# Reading a nanobody interface with acetyltransferase YqkA

The target is the acetyltransferase YqkA from the Terrabacteria group, possibly a single domain of it: MIKRIDFQDIHLTKKLFELQRASYHVEAELIGFFDLPPLKESFEEFQRCDETFLGYFYEDELTGALSFTTDGEELTICRMVVHPNHFRKGIAQMLLYDLEENNPESTILKVSTGKDNFPAKPYI

The starting binder is a nanobody (VHH) of 120 residues: QVQLQESGGGLVQAGGSLRLSCAASGSISSNIVFGWYRQAPGKEREFVAGITSRGITLYADSVKGRFTISRDNDTVYLQMNSLKPEDTAVYYCAAGDDVGGLLFALPDYWGQGTQVTVSS

Co-folded model of the target and the binder:
Amino acid sequence: MIKRIDFQDIHLTKKLFELQRASYHVEAELIGFFDLPPLKESFEEFQRCDETFLGYFYEDELTGALSFTTDGEELTICRMVVHPNHFRKGIAQMLLYDLEENNPESTILKVSTGKDNFPAKPYI
Amino acid sequence: QVQLQESGGGLVQAGGSLRLSCAASGSISSNIVFGWYRQAPGKEREFVAGITSRGITLYADSVKGRFTISRDNDTVYLQMNSLKPEDTAVYYCAAGDDVGGLLFALPDYWGQGTQVTVSS
Repeated sequence: MIKRIDFQDIHLTKKLFELQRASYHVEAELIGFFDLPPLKESFEEFQRCDETFLGYFYEDELTGALSFTTDGEELTICRMVVHPNHFRKGIAQMLLYDLEENNPESTILKVSTGKDNFPAKPYI
Repeated sequence: QVQLQESGGGLVQAGGSLRLSCAASGSISSNIVFGWYRQAPGKEREFVAGITSRGITLYADSVKGRFTISRDNDTVYLQMNSLKPEDTAVYYCAAGDDVGGLLFALPDYWGQGTQVTVSS
């Protein structure tokens, strides 16, 4: 159901890249702002990403994902994407809970809106 | 189904503190997630902080280390310390059953907002 995505699995990595683009494209339309870094990222650039990804799988389909980095006790959520057809099914919440349970040493959780990650931009 | 009422806004000098409260009432799910957003004049509404039903807290980078979200039953608080003029905005309480709705999609419920003004 939820598992870490191995970027050496190129087929799965490509599915993740496609999910991310679909999710950000809908978000860009909702907020009226299309200059989102993830929409400008090439697949090759995505493959070199240093973020750790958790994928949510439903009937073997990748329907949501969360990425994060750690620095000591601080865990920063960098990306959160859910396929538009699966909105409001608690996928983001389940990914967040799984992240917290598997990283008990991280006492501070942050959501990045910084220079390299724009997906946490709030709803207008 | 869920009603949200903010309080605690006001005028404060730079470097000061304010504590916002949000009282939730109605049909409140045990899995409810609460959050705070803010909207400055001429800017898009932006996520500030969130708290899940399990007590997991989330913060925007712009407020980390200065703001603290907490929850006591159906009342949600935002403690705002070291306030700056750029924190001036209308602050909104929001709620939903999906944390993704607070971060990346529409939350289900909104409060009416409370003005916070930080003067230099």

Numbering is sequential along each chain and follows no antibody scheme. The target site includes helical stretches around Y24–I31 and A92–E100, strand residues I77, M80, V82 and I108–V111, and loops bearing F87, R88 and residues from S112 to Y123.

All structures and effects described here come from computation on the interface, not from experiment. Each mutant is compared with the working design, the best one so far. Initially this is the starting nanobody, which cannot be placed reliably on the target.

## 1. L103→A

Shortening the binder's CDR3 leucine with L103→A makes the design rank worse. Alanine offers less hydrophobic surface, but neither version has a dependable pose, so no lost contact can be identified. L103 stays.

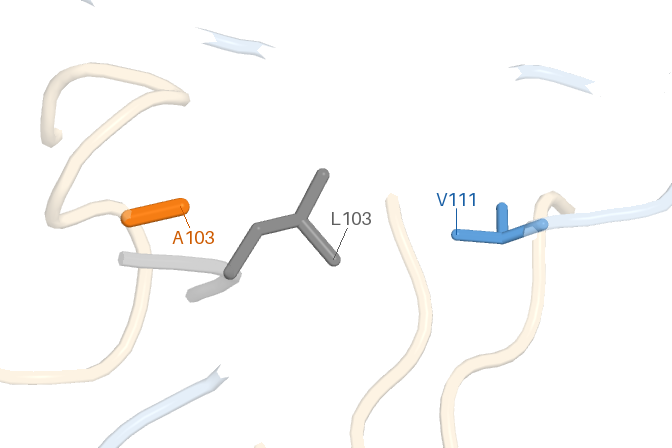
L103→A beside target V111, with the old side chain in gray, the new one in orange and target residues in blue. These views use one predicted model apiece and draw its polar contacts as dashes; the text follows the consensus of the predictions, so the two can differ.

## 2. D97→F/V99→I

The CDR3 pair D97→F/V99→I comes out behind in the prediction and is dropped. An acid becomes aromatic and a valine grows by one carbon. The binder's placement remains uncertain, leaving the decline unexplained.

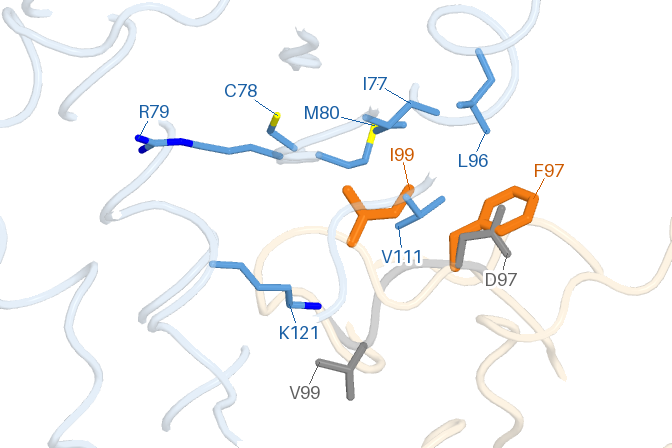
D97→F/V99→I near target M80, L96 and V111, with the old binder laid onto the new pose.

## 3. Y59→F/D108→K

With Y59→F in CDR2 and D108→K in CDR3, the mutant ranks lower. One substitution removes a hydroxyl and the other reverses a charge, but there is still no trustworthy interface in which to judge them. Neither is kept.

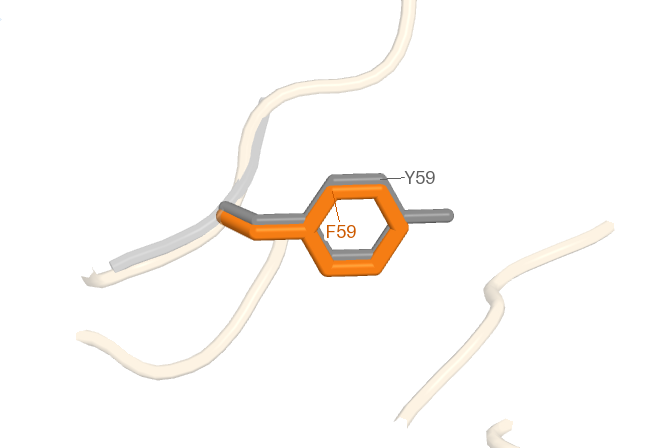
Y59→F, with the old binder laid onto the new pose and no target residue close enough to draw.

## 4. T57→L

T57→L, in CDR2, leaves the ranking about the same. The model does now show a hydrogen bond between the backbones of binder L57 and target L109. Such a bond does not specifically require leucine, and the starting sequence remains the working design.

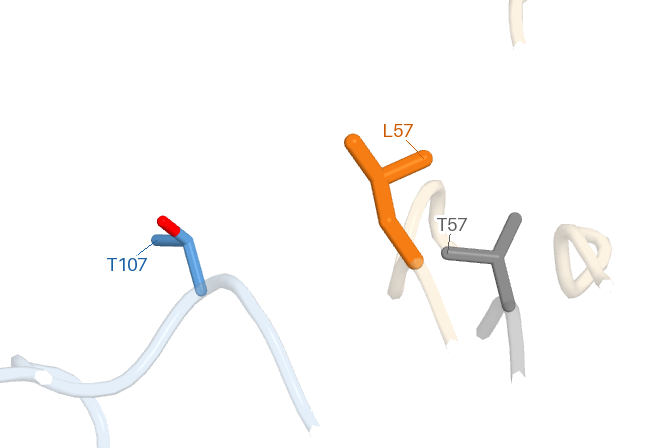
T57→L beside target T107.

## 5. T57→L/G96→A/F104→H

Combining T57→L in CDR2 with G96→A/F104→H in CDR3 increases predicted affinity. The binder now has a defined pose. Its H104 rests against target Y24 and hydrogen-bonds to E27 and the backbone of M80. Histidine keeps a flat ring while adding polar nitrogens that phenylalanine lacks.

Binder L57 only grazes target L109, and binder A96 makes no persistent contact. H104 is therefore a plausible contributor, although this mutant cannot separate the three effects. All three substitutions enter the working design.

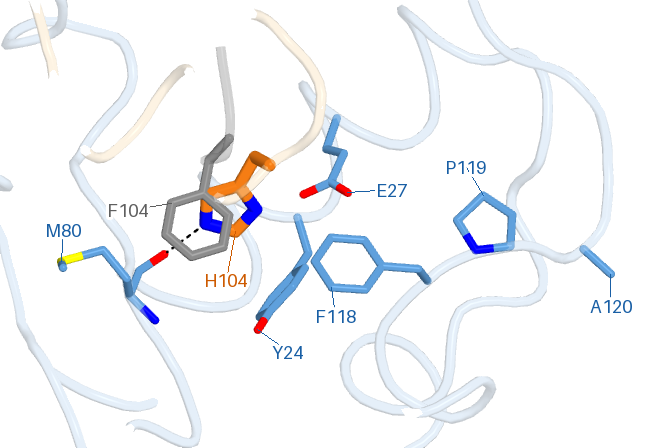
F104→H among target Y24, E27, M80 and F118.

## 6. D98→L/L103→K

The CDR3 mutant D98→L/L103→K ranks far worse and is discarded. Beforehand, binder D98 lies loosely by target R88, G90, A92 and Q93, while L103 nestles against M80 and V111. Afterwards, the pose is no longer reliable. Placing a charge against those hydrophobic residues is probably costly, though losing the aspartate may also matter.

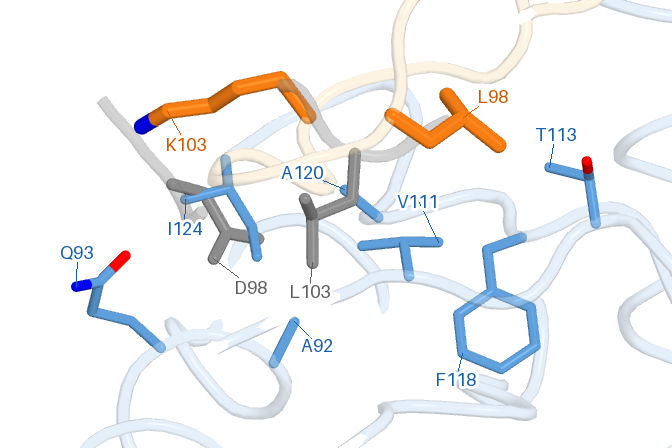
D98→L/L103→K near target A92, Q93, V111 and F118.

## 7. L58→F/D98→T/L103→R

Predicted affinity decreases sharply with L58→F in CDR2 and D98→T/L103→R in CDR3. In the working design, binder L58 fits against target L96, L109 and V111, beside the surface that L103 covers. The mutant enlarges one leucine, replaces the other with a charged residue and removes the acid at 98. Any of these could explain why its placement becomes uncertain, and none is retained.

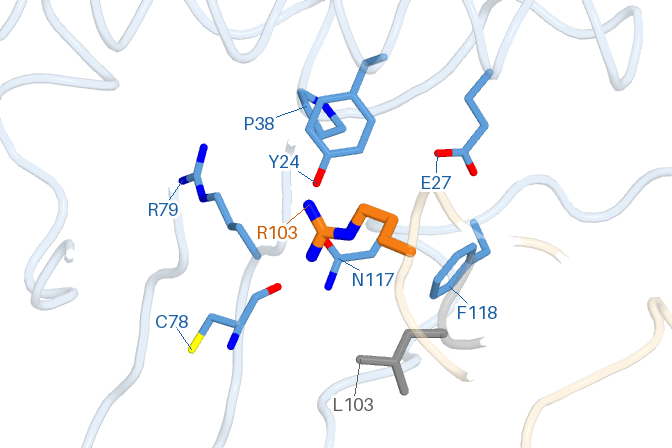
L103→R, with the mutant laid onto the earlier design's pose near target Y24, E27, R79 and F118.

## 8. Y59→E

The CDR2 substitution Y59→E comes out ahead in the prediction and is carried forward. Both tyrosine and glutamate form main-chain hydrogen bonds with target L109 and V111, like one strand pairing with another. E59 also leans on target I108, as binder L57 now does.

Nearby, binder D61 trades its contact and salt bridge with target K110 for a hydrogen bond to T113, and binder I56 leaves target L96. The gain may reflect a better seating of this whole segment, since no new charge pair appears.

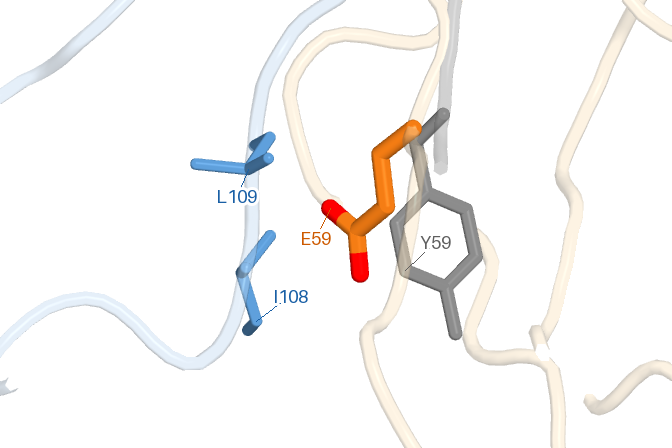
Y59→E beside target I108 and L109.

## 9. H104→F

Restoring phenylalanine in CDR3 with H104→F makes the design rank worse. The ring touches target M80 and V81 but cannot supply histidine's hydrogen bond to the M80 backbone. This single substitution suggests that the polar interaction is worth more here than added hydrophobic contact. H104 stays.

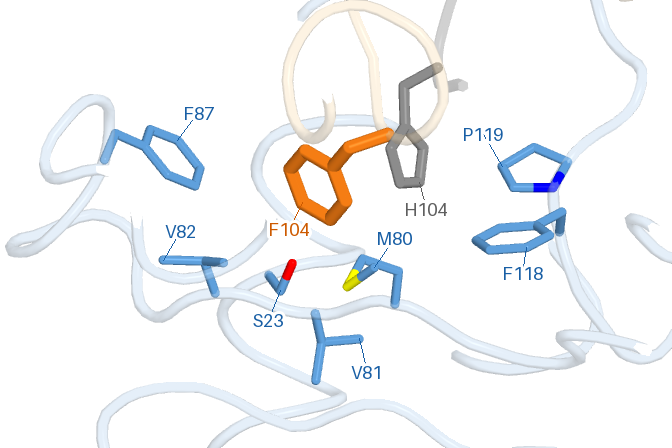
H104→F among target M80, V81, V82 and F118.

## 10. H104→Y

H104→Y falls far behind in the prediction. Tyrosine lies against target M80 and hydrogen-bonds to S23, but the bond to the M80 backbone disappears, and binder L58 loses touch with target V111. A polar ring is apparently not enough: tyrosine's hydroxyl reaches farther out than histidine's nitrogens and finds a different partner. The working design is unchanged.

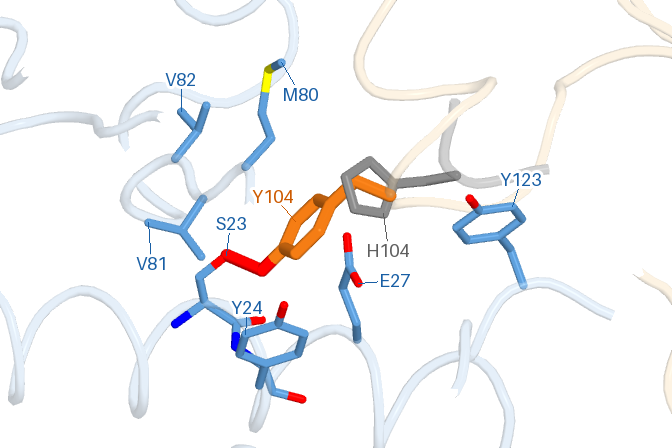
H104→Y among target S23, Y24, E27 and M80.

## 11. L57→F/L103→S

Pairing L57→F in CDR2 with L103→S in CDR3 gives a much lower ranking. Binder position 57 gives up its contact with target I108 and its backbone bond to L109, which it now merely brushes. S103 keeps target M80 and meets F118, but loses V111.

Binder L102 also reaches target F118, while H104 gains V82 and F87 and loses its bond to the M80 backbone. The small, polar serine may let CDR3 settle differently, but the two substitutions are not separated here. Both are dropped.

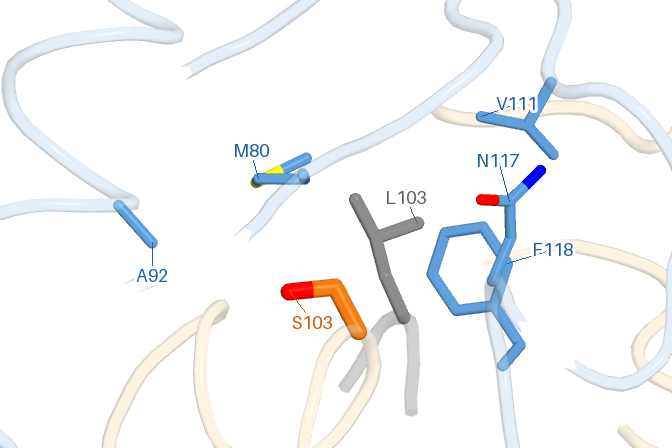
L103→S near target M80, V111 and F118.

## 12. G100→A

Predicted affinity increases with G100→A in CDR3, and this mutant becomes the working design. Glycine only skims target A92, and alanine adds a light touch on M80. More changes elsewhere: binder framework residue E44 meets target P122, and the backbones of binder R45 and H104 hydrogen-bond to target K121. Alanine restricts backbone freedom, so it may help by steadying the loop more than through its own contacts.

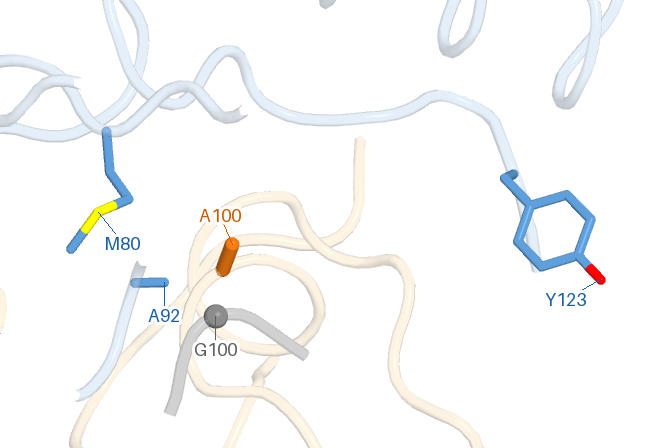
G100→A near target M80, A92 and Y123.

## 13. L57→F/V99→L

L57→F in CDR2 together with V99→L in CDR3 ranks higher, and both are kept. Like valine, binder L99 lies along target A92, Q93 and L96, with its backbone bonded to Q93. Its longer side chain may fit this helix face better. Binder F57 again loses target I108 and the backbone bond to L109.

Binder V33 now meets target Q93, and T52 touches and hydrogen-bonds to target Y97. In exchange, binder R54 loses its salt bridge to target E101, I56 leaves L109, and E59 leaves I108. Neither substitution can take sole credit. However, since F57 is tolerated here, L103→S becomes the likelier cause of the drop in mutant 11.

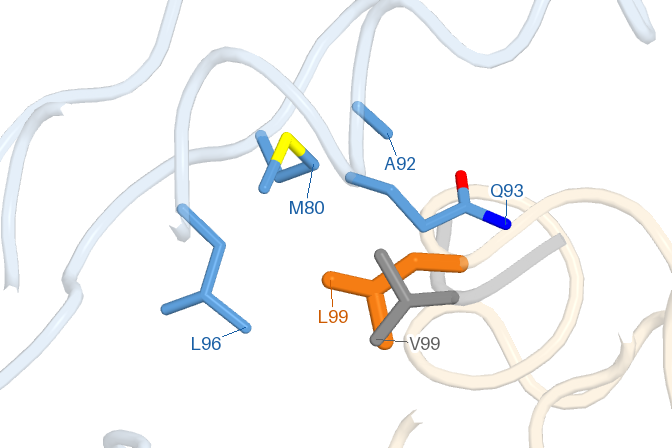
V99→L beside target M80, A92, Q93 and L96.

## 14. E59→K

Reversing the CDR2 charge with E59→K leaves predicted affinity essentially unchanged. The backbone bonds to target L109 and V111 persist, while contact with K110 is lost. Binder L58 picks up target I77, and L99 picks up M80. Since opposite charges fare alike, negative charge is unlikely to explain the earlier advantage over tyrosine. E59 remains in the working design.

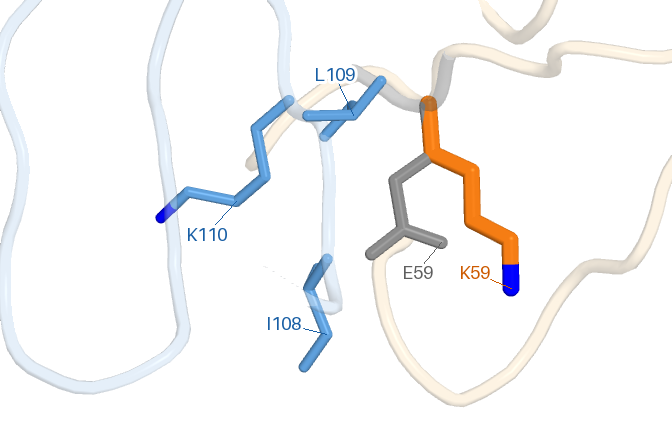
E59→K beside target I108, L109 and K110.

## 15. H104→F

Made in the current working design, H104→F ranks far lower. Here histidine sits among target Y24, E27 and F118, hydrogen-bonding to E27 and the M80 backbone. Phenylalanine makes neither bond and rests against M80 and P119 instead.

Although binder L106 gains target P122, binder D61 loses its contact with S112 and its bond to the T113 backbone, and D97 loses its backbone bond to Q93. These wider losses suggest that histidine helps position the whole binder, and it is retained.

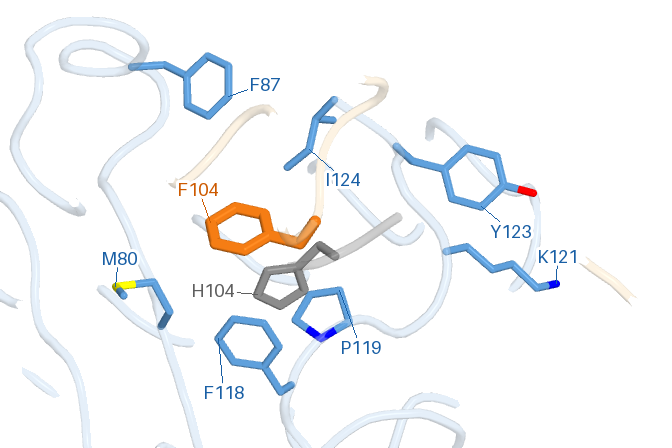
H104→F near target M80, F87, F118 and P119.

## 16. L106→F

The CDR3 mutant L106→F comes out level in the prediction. Leucine touches target E27, and the larger ring extends that contact to L30 and I31. Why the extra hydrophobic contact brings no gain is unclear, and L106 stays.

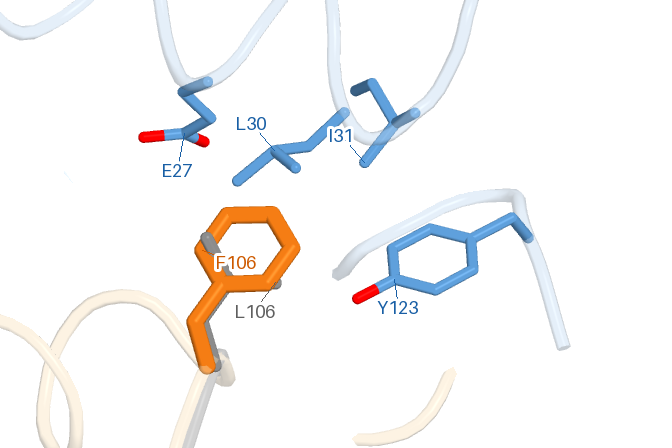
L106→F beside target E27, L30 and I31.

## The resulting design

The best design overall is mutant 13: QVQLQESGGGLVQAGGSLRLSCAASGSISSNIVFGWYRQAPGKEREFVAGITSRGIFLEADSVKGRFTISRDNDTVYLQMNSLKPEDTAVYYCAAADDLAGLLHALPDYWGQGTQVTVSS

Relative to the start, it carries T57→F/Y59→E/G96→A/V99→L/G100→A/F104→H. It ranks far better, and its interface is predicted with confidence.

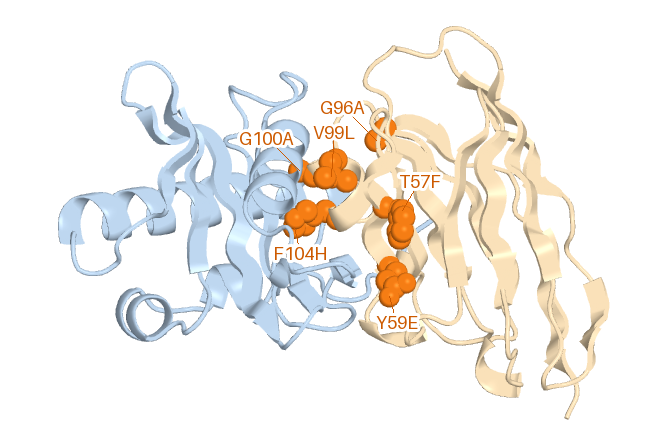
The whole final complex, with the target in pale blue, the binder in pale orange and side chains that differ from the start as orange spheres.

## What this target wants from a binder

The predictions most clearly favor histidine at binder position 104, where a compact polar ring can bond to target E27 and the M80 backbone. Phenylalanine and tyrosine both rank worse.

The modelled hydrophobic center uses three binder leucines: L58 against target L96, L109 and V111, L99 against A92, Q93 and L96, and L103 against M80, V111 and F118. Alanine is preferred over glycine at binder position 100. Small or charged residues at 103 look best avoided, although only alanine is tested alone.

Along the target's L109–V111 strand, the models favor backbone pairing through binder positions 59 and 61, with glutamate or lysine serving about equally at 59. Around the edges, binder T52, R54 and I56 meet target Y97, and binder D97 and D108 form salt bridges with R88. Binder D98 bonds to the R88 backbone. These acids appear worth keeping, though each is only ever replaced alongside other substitutions.

Extra bulk at binder position 106 earns no predicted benefit. Overall, the predictions favor keeping the leucine contacts and the histidine's hydrogen bonds over simply adding hydrophobic surface.